User: What surface does the binder cover here? The target is a bacterial tautomerase: MPHLQFEINKKVSDDSKEEFVNEIRKTFSEIMDTGVDHIAISIREYDKYSLTIGRASFTDDICLMNLDIREGRTIEKRRELALAYMEIVKENFGINQKNQYITFTEHKGEDFHLVEKYLASWETGEDPLA
The starting design is a 77-residue minibinder: HSFSYEELQEMIRRALERLEGSPDTKENRRLRRRLRILLVLLEENRSGGEGSPEVLARLQERFERVQRERRDAEFNQ

The predicted pose of the binder on its target:
């Protein structure tokens, strides 16, 4: 049940957002071995000058990401996801990968809540809803 | 069934070559992306200071997963 946050400093169409979200969900499911139904995604559009990375000029397109995930995934899984997401952002929003930045925030399973349930500790063979 | 770094790298390269003849679907584009990224991860594991046999084994398992998914994609096409 991740919460995947994307901040960009440009406007994109609803069609672009829908395609992007579909790719983000599918890619998370493939890399992290989980179902798609409980993947939460937010996209925030900022003015051009409102997002920056020190290496970029103020007129560069930027994407910042914070990926809130359950603890227990390995660094190589997290690295694979990060690389895939930088490609997806470039392909869908035209943002140069050098101007993208990703942080992961790990949480215990019990900190992820839907109206139906919260998760327990991660375990091998777990329900793919996680 | 453990592969060396060089063996796994060559197997991934051959898998990419085989996938070249496949239809240009979104699913096949994702499979190609995953294989390219596995090559990047292999290089990072080796040049990041400590190459890890445990990481190499996990990368092999992930490659094998991609190959199963490729076969499934071919069946559904």
């Amino acid at each position: 049940m991740p919460h995947l946050q994307f901040e960009i400093n440009k406007k994109v169409s609803d069609d672009s957002k829908e395609e992007f979200v579909n790719e983000i969900r599918k890619t998370f499911s493939e890399i992290m071995d989980t179902g798609v139904d409980h993947i939460a995604i937010s996209i925030r559009e900022y003015d051009k000058y409102s997002l920056t990375i020190g290496r970029a000029s103020f007129t560069d397109d930027i994407c910042l990401m914070n990926l809130d995930i359950r603890e227990g995934r390995t660094i190589e899984k997290r690295r694979e996801l990060a690389l895939a997401y930088m490609e997806i952002v470039k392909e869908n929003f035209g943002i140069n990968q050098k101007n993208q930045y990703i942080t992961f925030t790990e949480h215990k399973g019990e900190d992820f809540h839907l109206v139906e349930k919260y998760l327990a500790s991660w375990e091998t063979g777990e329900d793919p809803l996680a | 069934h453990s592969f060396s770094y060089e063996e796994l790298q060559e197997m991934i390269r051959r898998a990419l070559e085989r996938l070249e003849g496949s239809p240009d679907t979104k699913e096949n584009r994702r499979l190609r992306r995953r294989l390219r990224i596995l090559l990047v991860l292999l290089e990072e594991n080796r040049s990041g200071g400590e190459g890890s046999p445990e990481v190499l084994a996990r990368l092999q398992e992930r490659f094998e997963r991609v190959q199963r998914e490729r076969r499934d994609a071919e069946f559904n096409q």

Model: It covers a mostly helical face rich in glutamates. One stretch of the target presents E19, E23, K26 and E30, with D33 in the following loop. Another runs from E76 to E91 and includes the nonpolar L83, A84 and I88. The binder meets them with its second and third helices. All the structures and outcomes here are computed, and none is measured.

User: What does the binder mutation I37V do?

Model: It is predicted to be neutral, so the starting design remains the incumbent, the best so far. In helix 2, I37 rests against target E80, L83 and A84. The shorter valine loses E80 but keeps the nonpolar pair, which may be all this position needs.

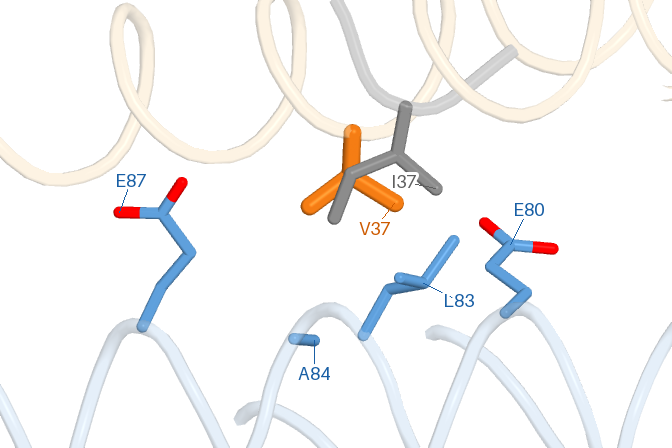
I37V beside target E80, L83, A84 and E87, with the old side chain gray, the new one orange and target residues blue. Dashes in these pictures mark polar contacts in a single prediction; the discussion ignores those that don't recur across predictions.

User: What about R65E, in helix 3?

Model: This candidate scores level with the incumbent and is not kept. The arginine forms a salt bridge with target D33, whereas glutamate finds no lasting partner. Since even a charge reversal is tolerated, that bridge seems to contribute little.

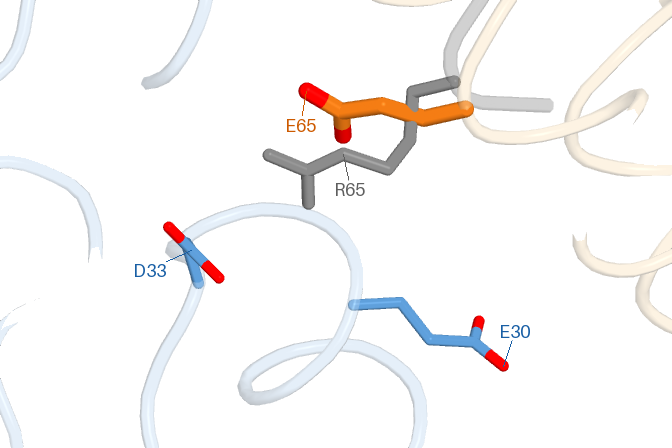
R65E near target E30 and D33.

User: And R58Y, in the same helix?

Model: R58Y is predicted to be beneficial and becomes the incumbent. The arginine touches target T74 and pairs with E76. Tyrosine instead lies against E76, K77 and E80 and hydrogen-bonds to E80. Charged side chains have nonpolar stems, and a ring that covers them while offering a hydroxyl plausibly suits this spot better than a salt bridge.

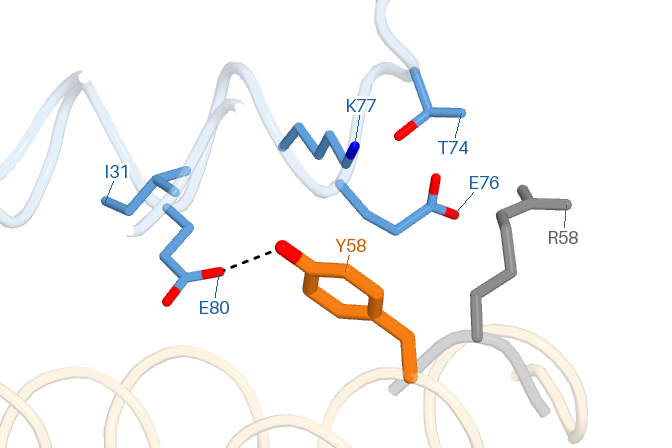
R58Y among target I31, T74, E76, K77 and E80.

User: How do L38H and R62I fare together?

Model: They score below the incumbent and are dropped. In helix 2, L38 only grazes target E80, and histidine adds a hydrogen bond to it. In helix 3, R62 hydrogen-bonds to the backbone of target E30 and I31 and pairs with D33, though it sits near the like-charged K77. Isoleucine holds no contact. Losing those polar links may be the cost, but the two mutations are not separated.

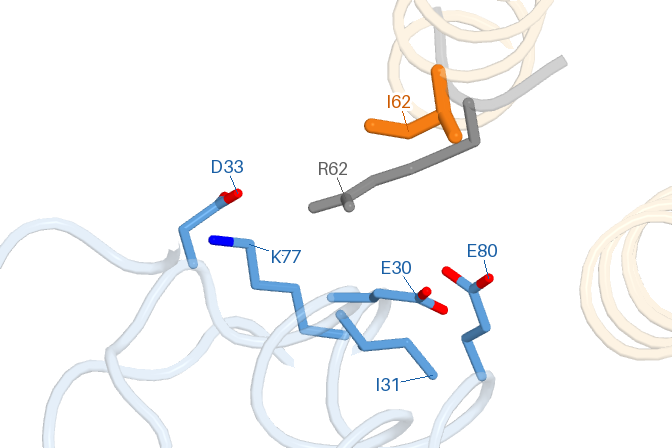
R62I with target E30, I31, D33, K77 and E80.

User: What of R30W, R33K, E44Q and R65M?

Model: The combination is a poorer predicted binder. In helix 2, tryptophan at 30 lies along target K26, T27 and E30 but gives up the salt bridge to E23. Lysine at 33 keeps the bridges to target E23 and E91 but loses I88. Q44 and M65 forfeit bridges to target R79 and D33, and binder R36 loses its own to E87 and E91. The overall loss of charge pairing is a reasonable suspect.

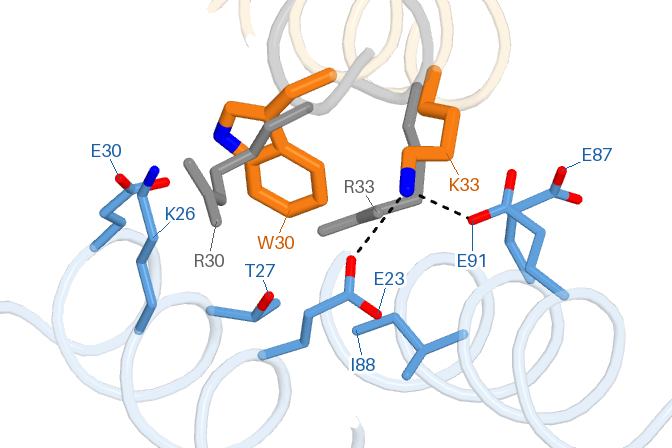
R33K and R30W facing target E23, K26, T27, E30, E87, I88 and E91.

User: What happens with R62K alone?

Model: It scores about the same, and the incumbent stays. Lysine keeps the hydrogen bond to the backbone of target E30, lets go of I31 and D33, and pairs with E80. With acidic partners on either side, a flexible positive side chain can apparently use either.

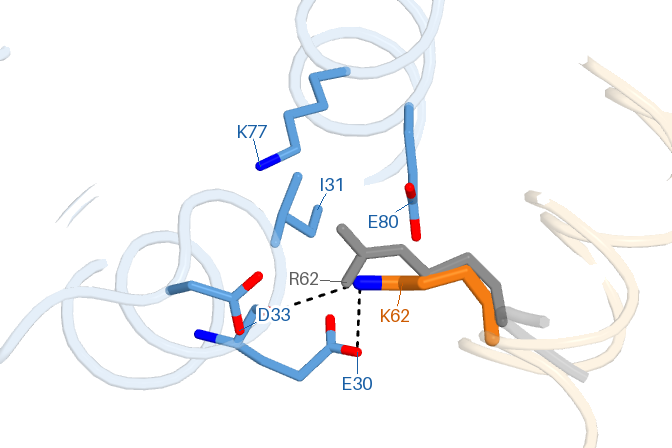
R62K amid target E30, I31, D33, K77 and E80.

User: Suppose R62K comes with V40I, Y58K and R65Q?

Model: That candidate is less likely to bind, by the model. In helix 2, isoleucine at 40 touches target L83 just as valine does, and K62 again pairs with E80. Q65 loses target D33, while K58 retains none of the tyrosine's contacts with E76, K77 and E80. Given the earlier tolerance at 62 and 65, I suspect the missing ring, though this candidate does not isolate it.

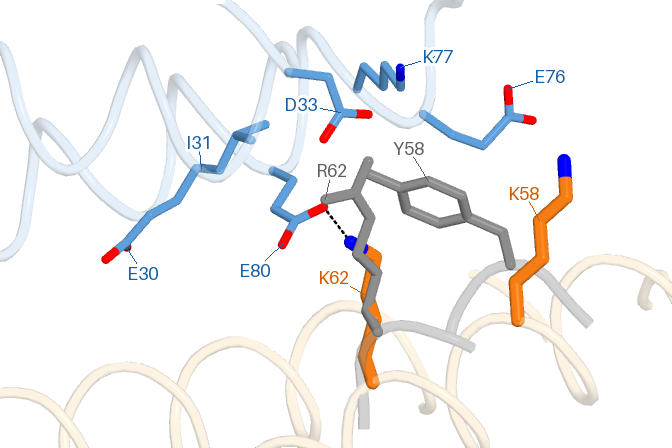
R62K and Y58K with target E30, I31, D33, E76, K77 and E80.

User: How about R30H with R34M, both in helix 2?

Model: The pair scores far above the incumbent and replaces it. R30 pairs with target E23 but sits close to the positive K26. Histidine, usually uncharged, stays against K26 and hydrogen-bonds to E30. Methionine at 34 trades a salt bridge with target E30 for contact with T27 and A84, spanning both stretches of the site. Binder E69 also gains a bridge to target K26. Less repulsion and more nonpolar burial could both help, so the credit goes to the pair.

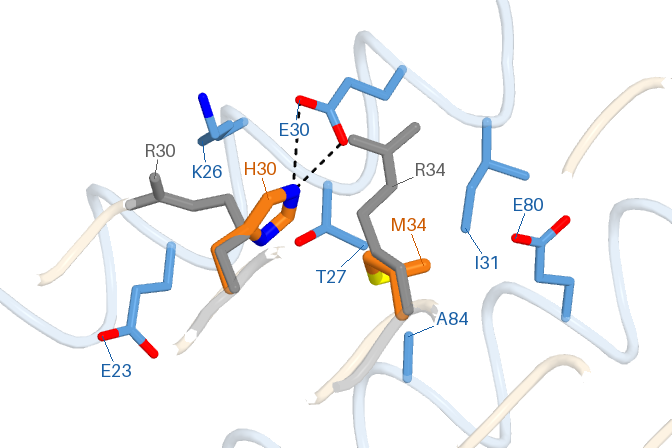
R30H and R34M against target E23, K26, T27, E30, I31, E80 and A84.

User: What do S2R and V40I do?

Model: Together they are predicted to be neutral and are not carried forward. Position 2, in the binder's opening loop, has no stable contact with either side chain. Valine at 40 sits against target L83, while isoleucine only brushes it here, so the extra carbon brings no evident gain.

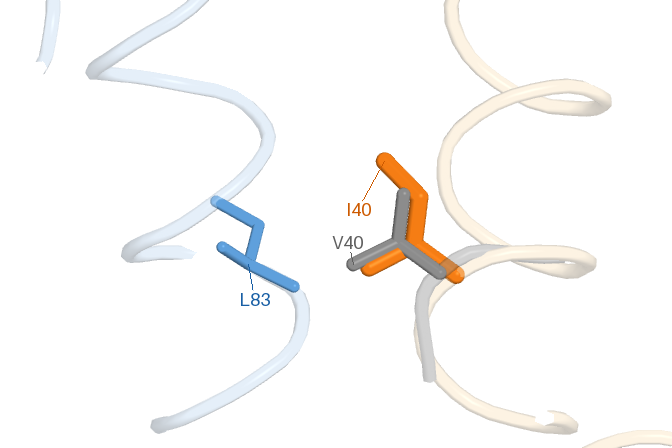
V40I next to target L83.

User: And R33Y?

Model: It is a far poorer predicted binder. R33 forms salt bridges with target E23 and E91 while lying along E87 and I88. Tyrosine keeps the latter contacts and hydrogen-bonds to E23, but supplies no charge. Binder R36 also loses its bridge to E91. This acidic cluster appears to need a positive side chain, and a ring is no substitute.

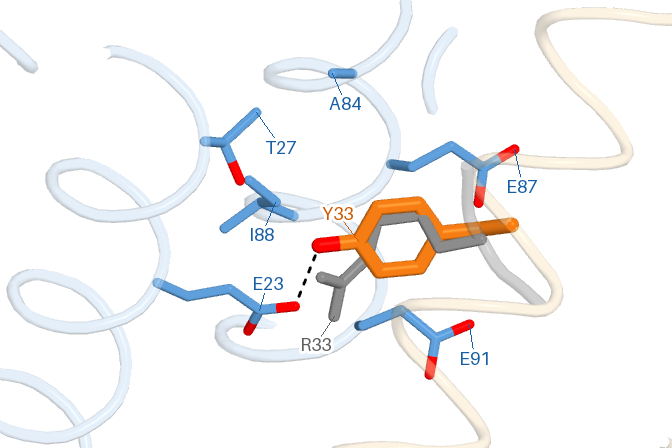
R33Y with target E23, T27, A84, E87, I88 and E91.

User: What comes of M11A, I37V, L41M and E54R?

Model: This candidate is more likely to bind, by the model, and is the new incumbent. Position 11, in helix 1, stays clear of the target. V37 touches target E80, L83 and A84. In helix 2, methionine at 41 keeps leucine's contacts with target R79, E80 and L83 and extends to E76. In helix 3, R54 also reaches target E76, where the glutamate had no partner. Binder M34 and L38 settle against E80 too. Fuller coverage around E76 and E80 may explain the gain, with no single mutation shown to be responsible.

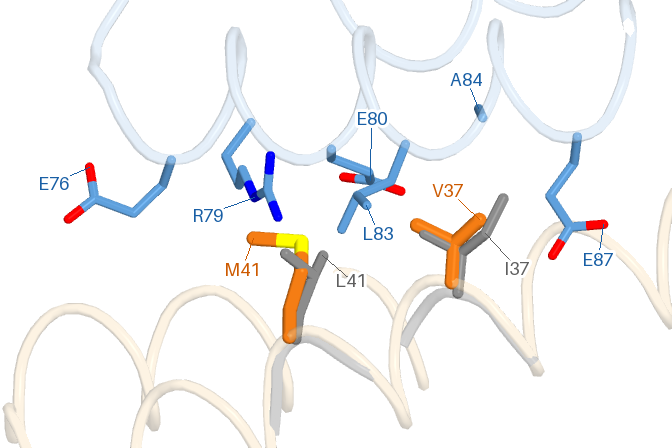
L41M and I37V beside target E76, R79, E80, L83, A84 and E87.

User: Does V40I by itself change anything now?

Model: It scores level with the incumbent, so valine stays. Both side chains rest on target L83, and either branched, nonpolar residue seems adequate.

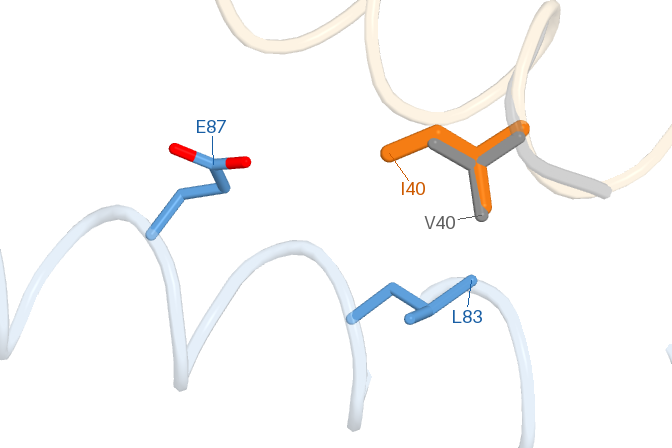
V40I near target L83 and E87.

User: What about S22K?

Model: The prediction is neutral, and serine is retained. This position lies in a binder loop, where neither residue engages the target, so the added charge has no evident partner.

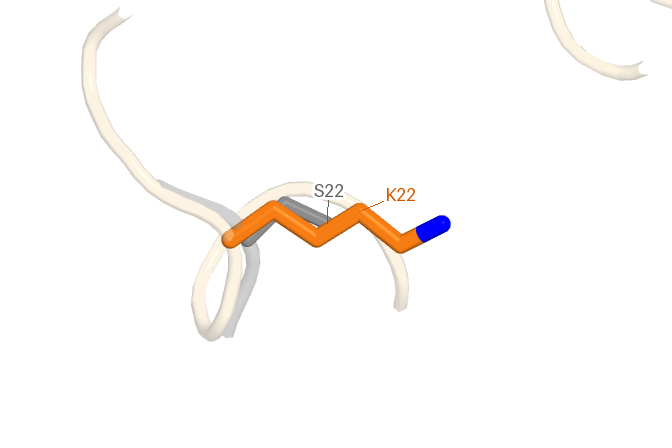
S22K, with no target residue close enough to be drawn.

User: And R65M on its own?

Model: It is about as likely to bind, by the model, and is not adopted. The arginine pairs with target D33 and hydrogen-bonds to the backbone of E30, whereas methionine merely skims E30. As with R65E, these links look dispensable.

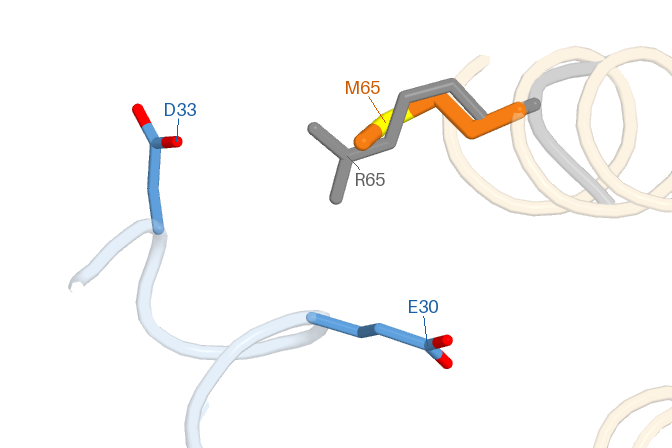
R65M by target E30 and D33.

User: How does M41D with E69R turn out?

Model: It scores far below the incumbent. The prediction yields no reliable bound arrangement, so only the old contacts can guide us. Aspartate puts a negative charge where methionine lies against target E76, R79, E80 and L83. In helix 3, arginine replaces a glutamate that pairs with target K26, albeit near the like-charged E30. Either mutation could do harm.

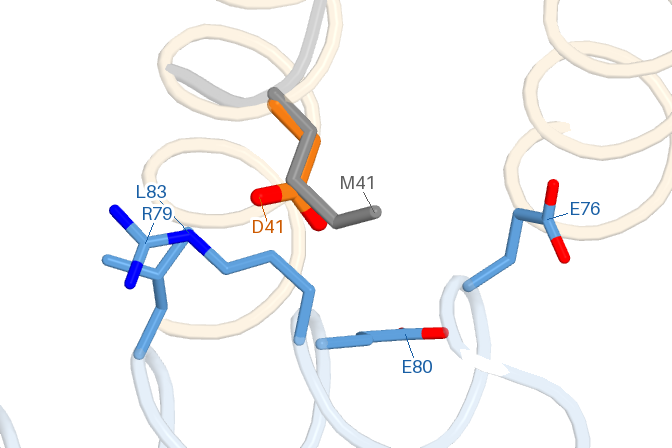
M41D laid onto the earlier design's pose, with target E76, R79, E80 and L83.

User: What about E44D, R54Y, R62M and E69D?

Model: They are predicted to be strongly deleterious. The shorter aspartates at 44 and 69 lose the salt bridges to target R79 and K26, and D69 remains near the negative E30. Y54 loses target E76, and M62 only grazes E80, with which arginine pairs. The losses probably add up, and they suggest that keeping a charge is not enough if it cannot reach its partner.

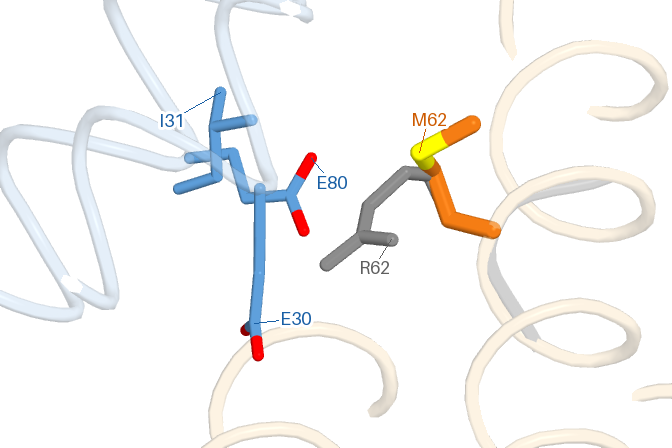
R62M with target E30, I31 and E80.

User: And R29Q, R33Y, L38V and Y58R?

Model: The candidate is much less likely to bind, by the model. It has no dependable placement on the target, so new contacts cannot be read. R29, in helix 2, has no steady partner to lose, and valine shortens a leucine that touches target E80. R33Y is strongly deleterious alone in the earlier prediction, and Y58R undoes a favorable mutation, making these the likeliest causes.

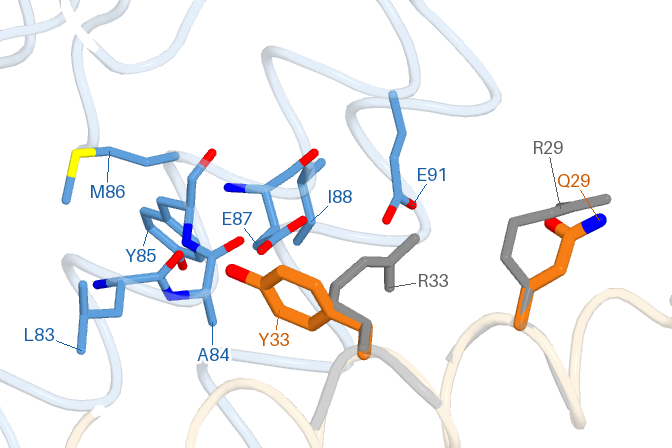
R33Y and R29Q laid onto the earlier design's pose, near target L83, A84, E87, I88 and E91.

User: How do H30T, R36H, L38K and E44D compare?

Model: This set of helix 2 mutations scores below the incumbent. Threonine loses histidine's hydrogen bond to target E30 and makes only glancing contact with E23 and K26. H36 hydrogen-bonds to target E87 in place of salt bridges to E87 and E91, and D44 again misses R79. K38 gains a bridge to target E80, but binder M34 and V37 lose touch with that residue. The new bridge apparently fails to offset the losses.

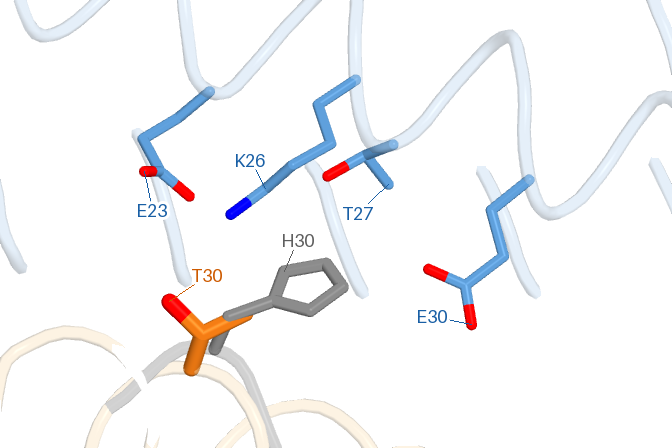
H30T facing target E23, K26, T27 and E30.

User: What does M41D do alone?

Model: It is a far poorer predicted binder, again without a trustworthy bound structure. This mutation is therefore enough for a large drop without E69R. A short, charged aspartate presumably cannot cover target L83 as methionine does, and would be repelled by E76 and E80 despite the nearby R79.

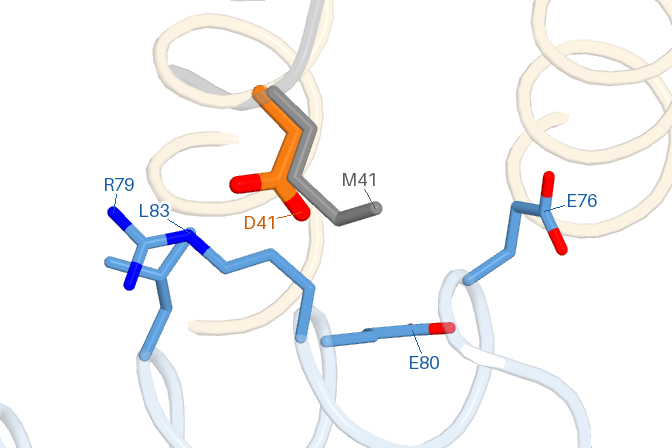
M41D laid onto the earlier design's pose, beside target E76, R79, E80 and L83.

User: Which design is best overall, and what does this target want?

Model: The best carries R58Y, then R30H and R34M, then M11A, I37V, L41M and E54R. It scores far above the start, with a confidently predicted interface.

Its sequence is: HSFSYEELQEAIRRALERLEGSPDTKENRHLRRMLRVLLVMLEENRSGGEGSPRVLAYLQERFERVQRERRDAEFNQ

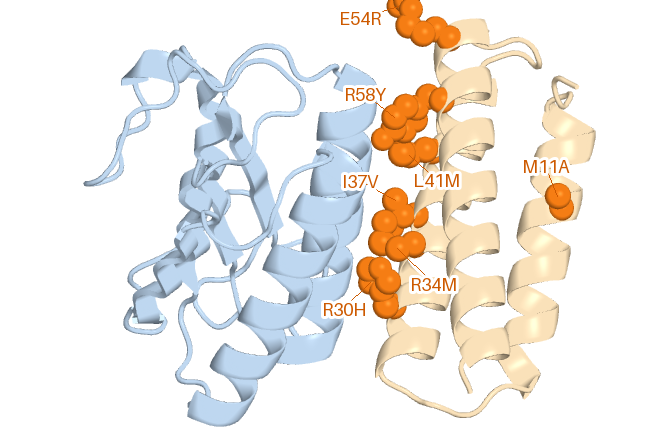
The final complex, with the target pale blue, the binder pale orange and side chains that differ from the start as orange spheres.

The predictions favor a nonpolar core bordered by well-placed charges. Binder positions 34, 37, 40 and 41 cover target T27, I31, L83, A84 and the stems of nearby charged residues. Methionine serves at 34 and 41, and valine or isoleucine at 37 and 40. Tyrosine at 58 suits target E76, K77 and E80. Histidine at 30, favored together with M34, fits beside target K26 and E30.

Around that core, the predictions favor a positive side chain at 33 for target E23 and E91, and arginine or lysine at 62. With evidence only from combined mutations, they also favor keeping R36 for target E87 and E91, R54 beside E76, and full-length glutamates at 44 and 69 for R79 and K26. Position 65 is permissive, and the loop mutations at 2 and 22 offer no predicted gain. The clearest things to avoid are aspartate at 41, tyrosine in place of R33, and giving up several salt bridges at once.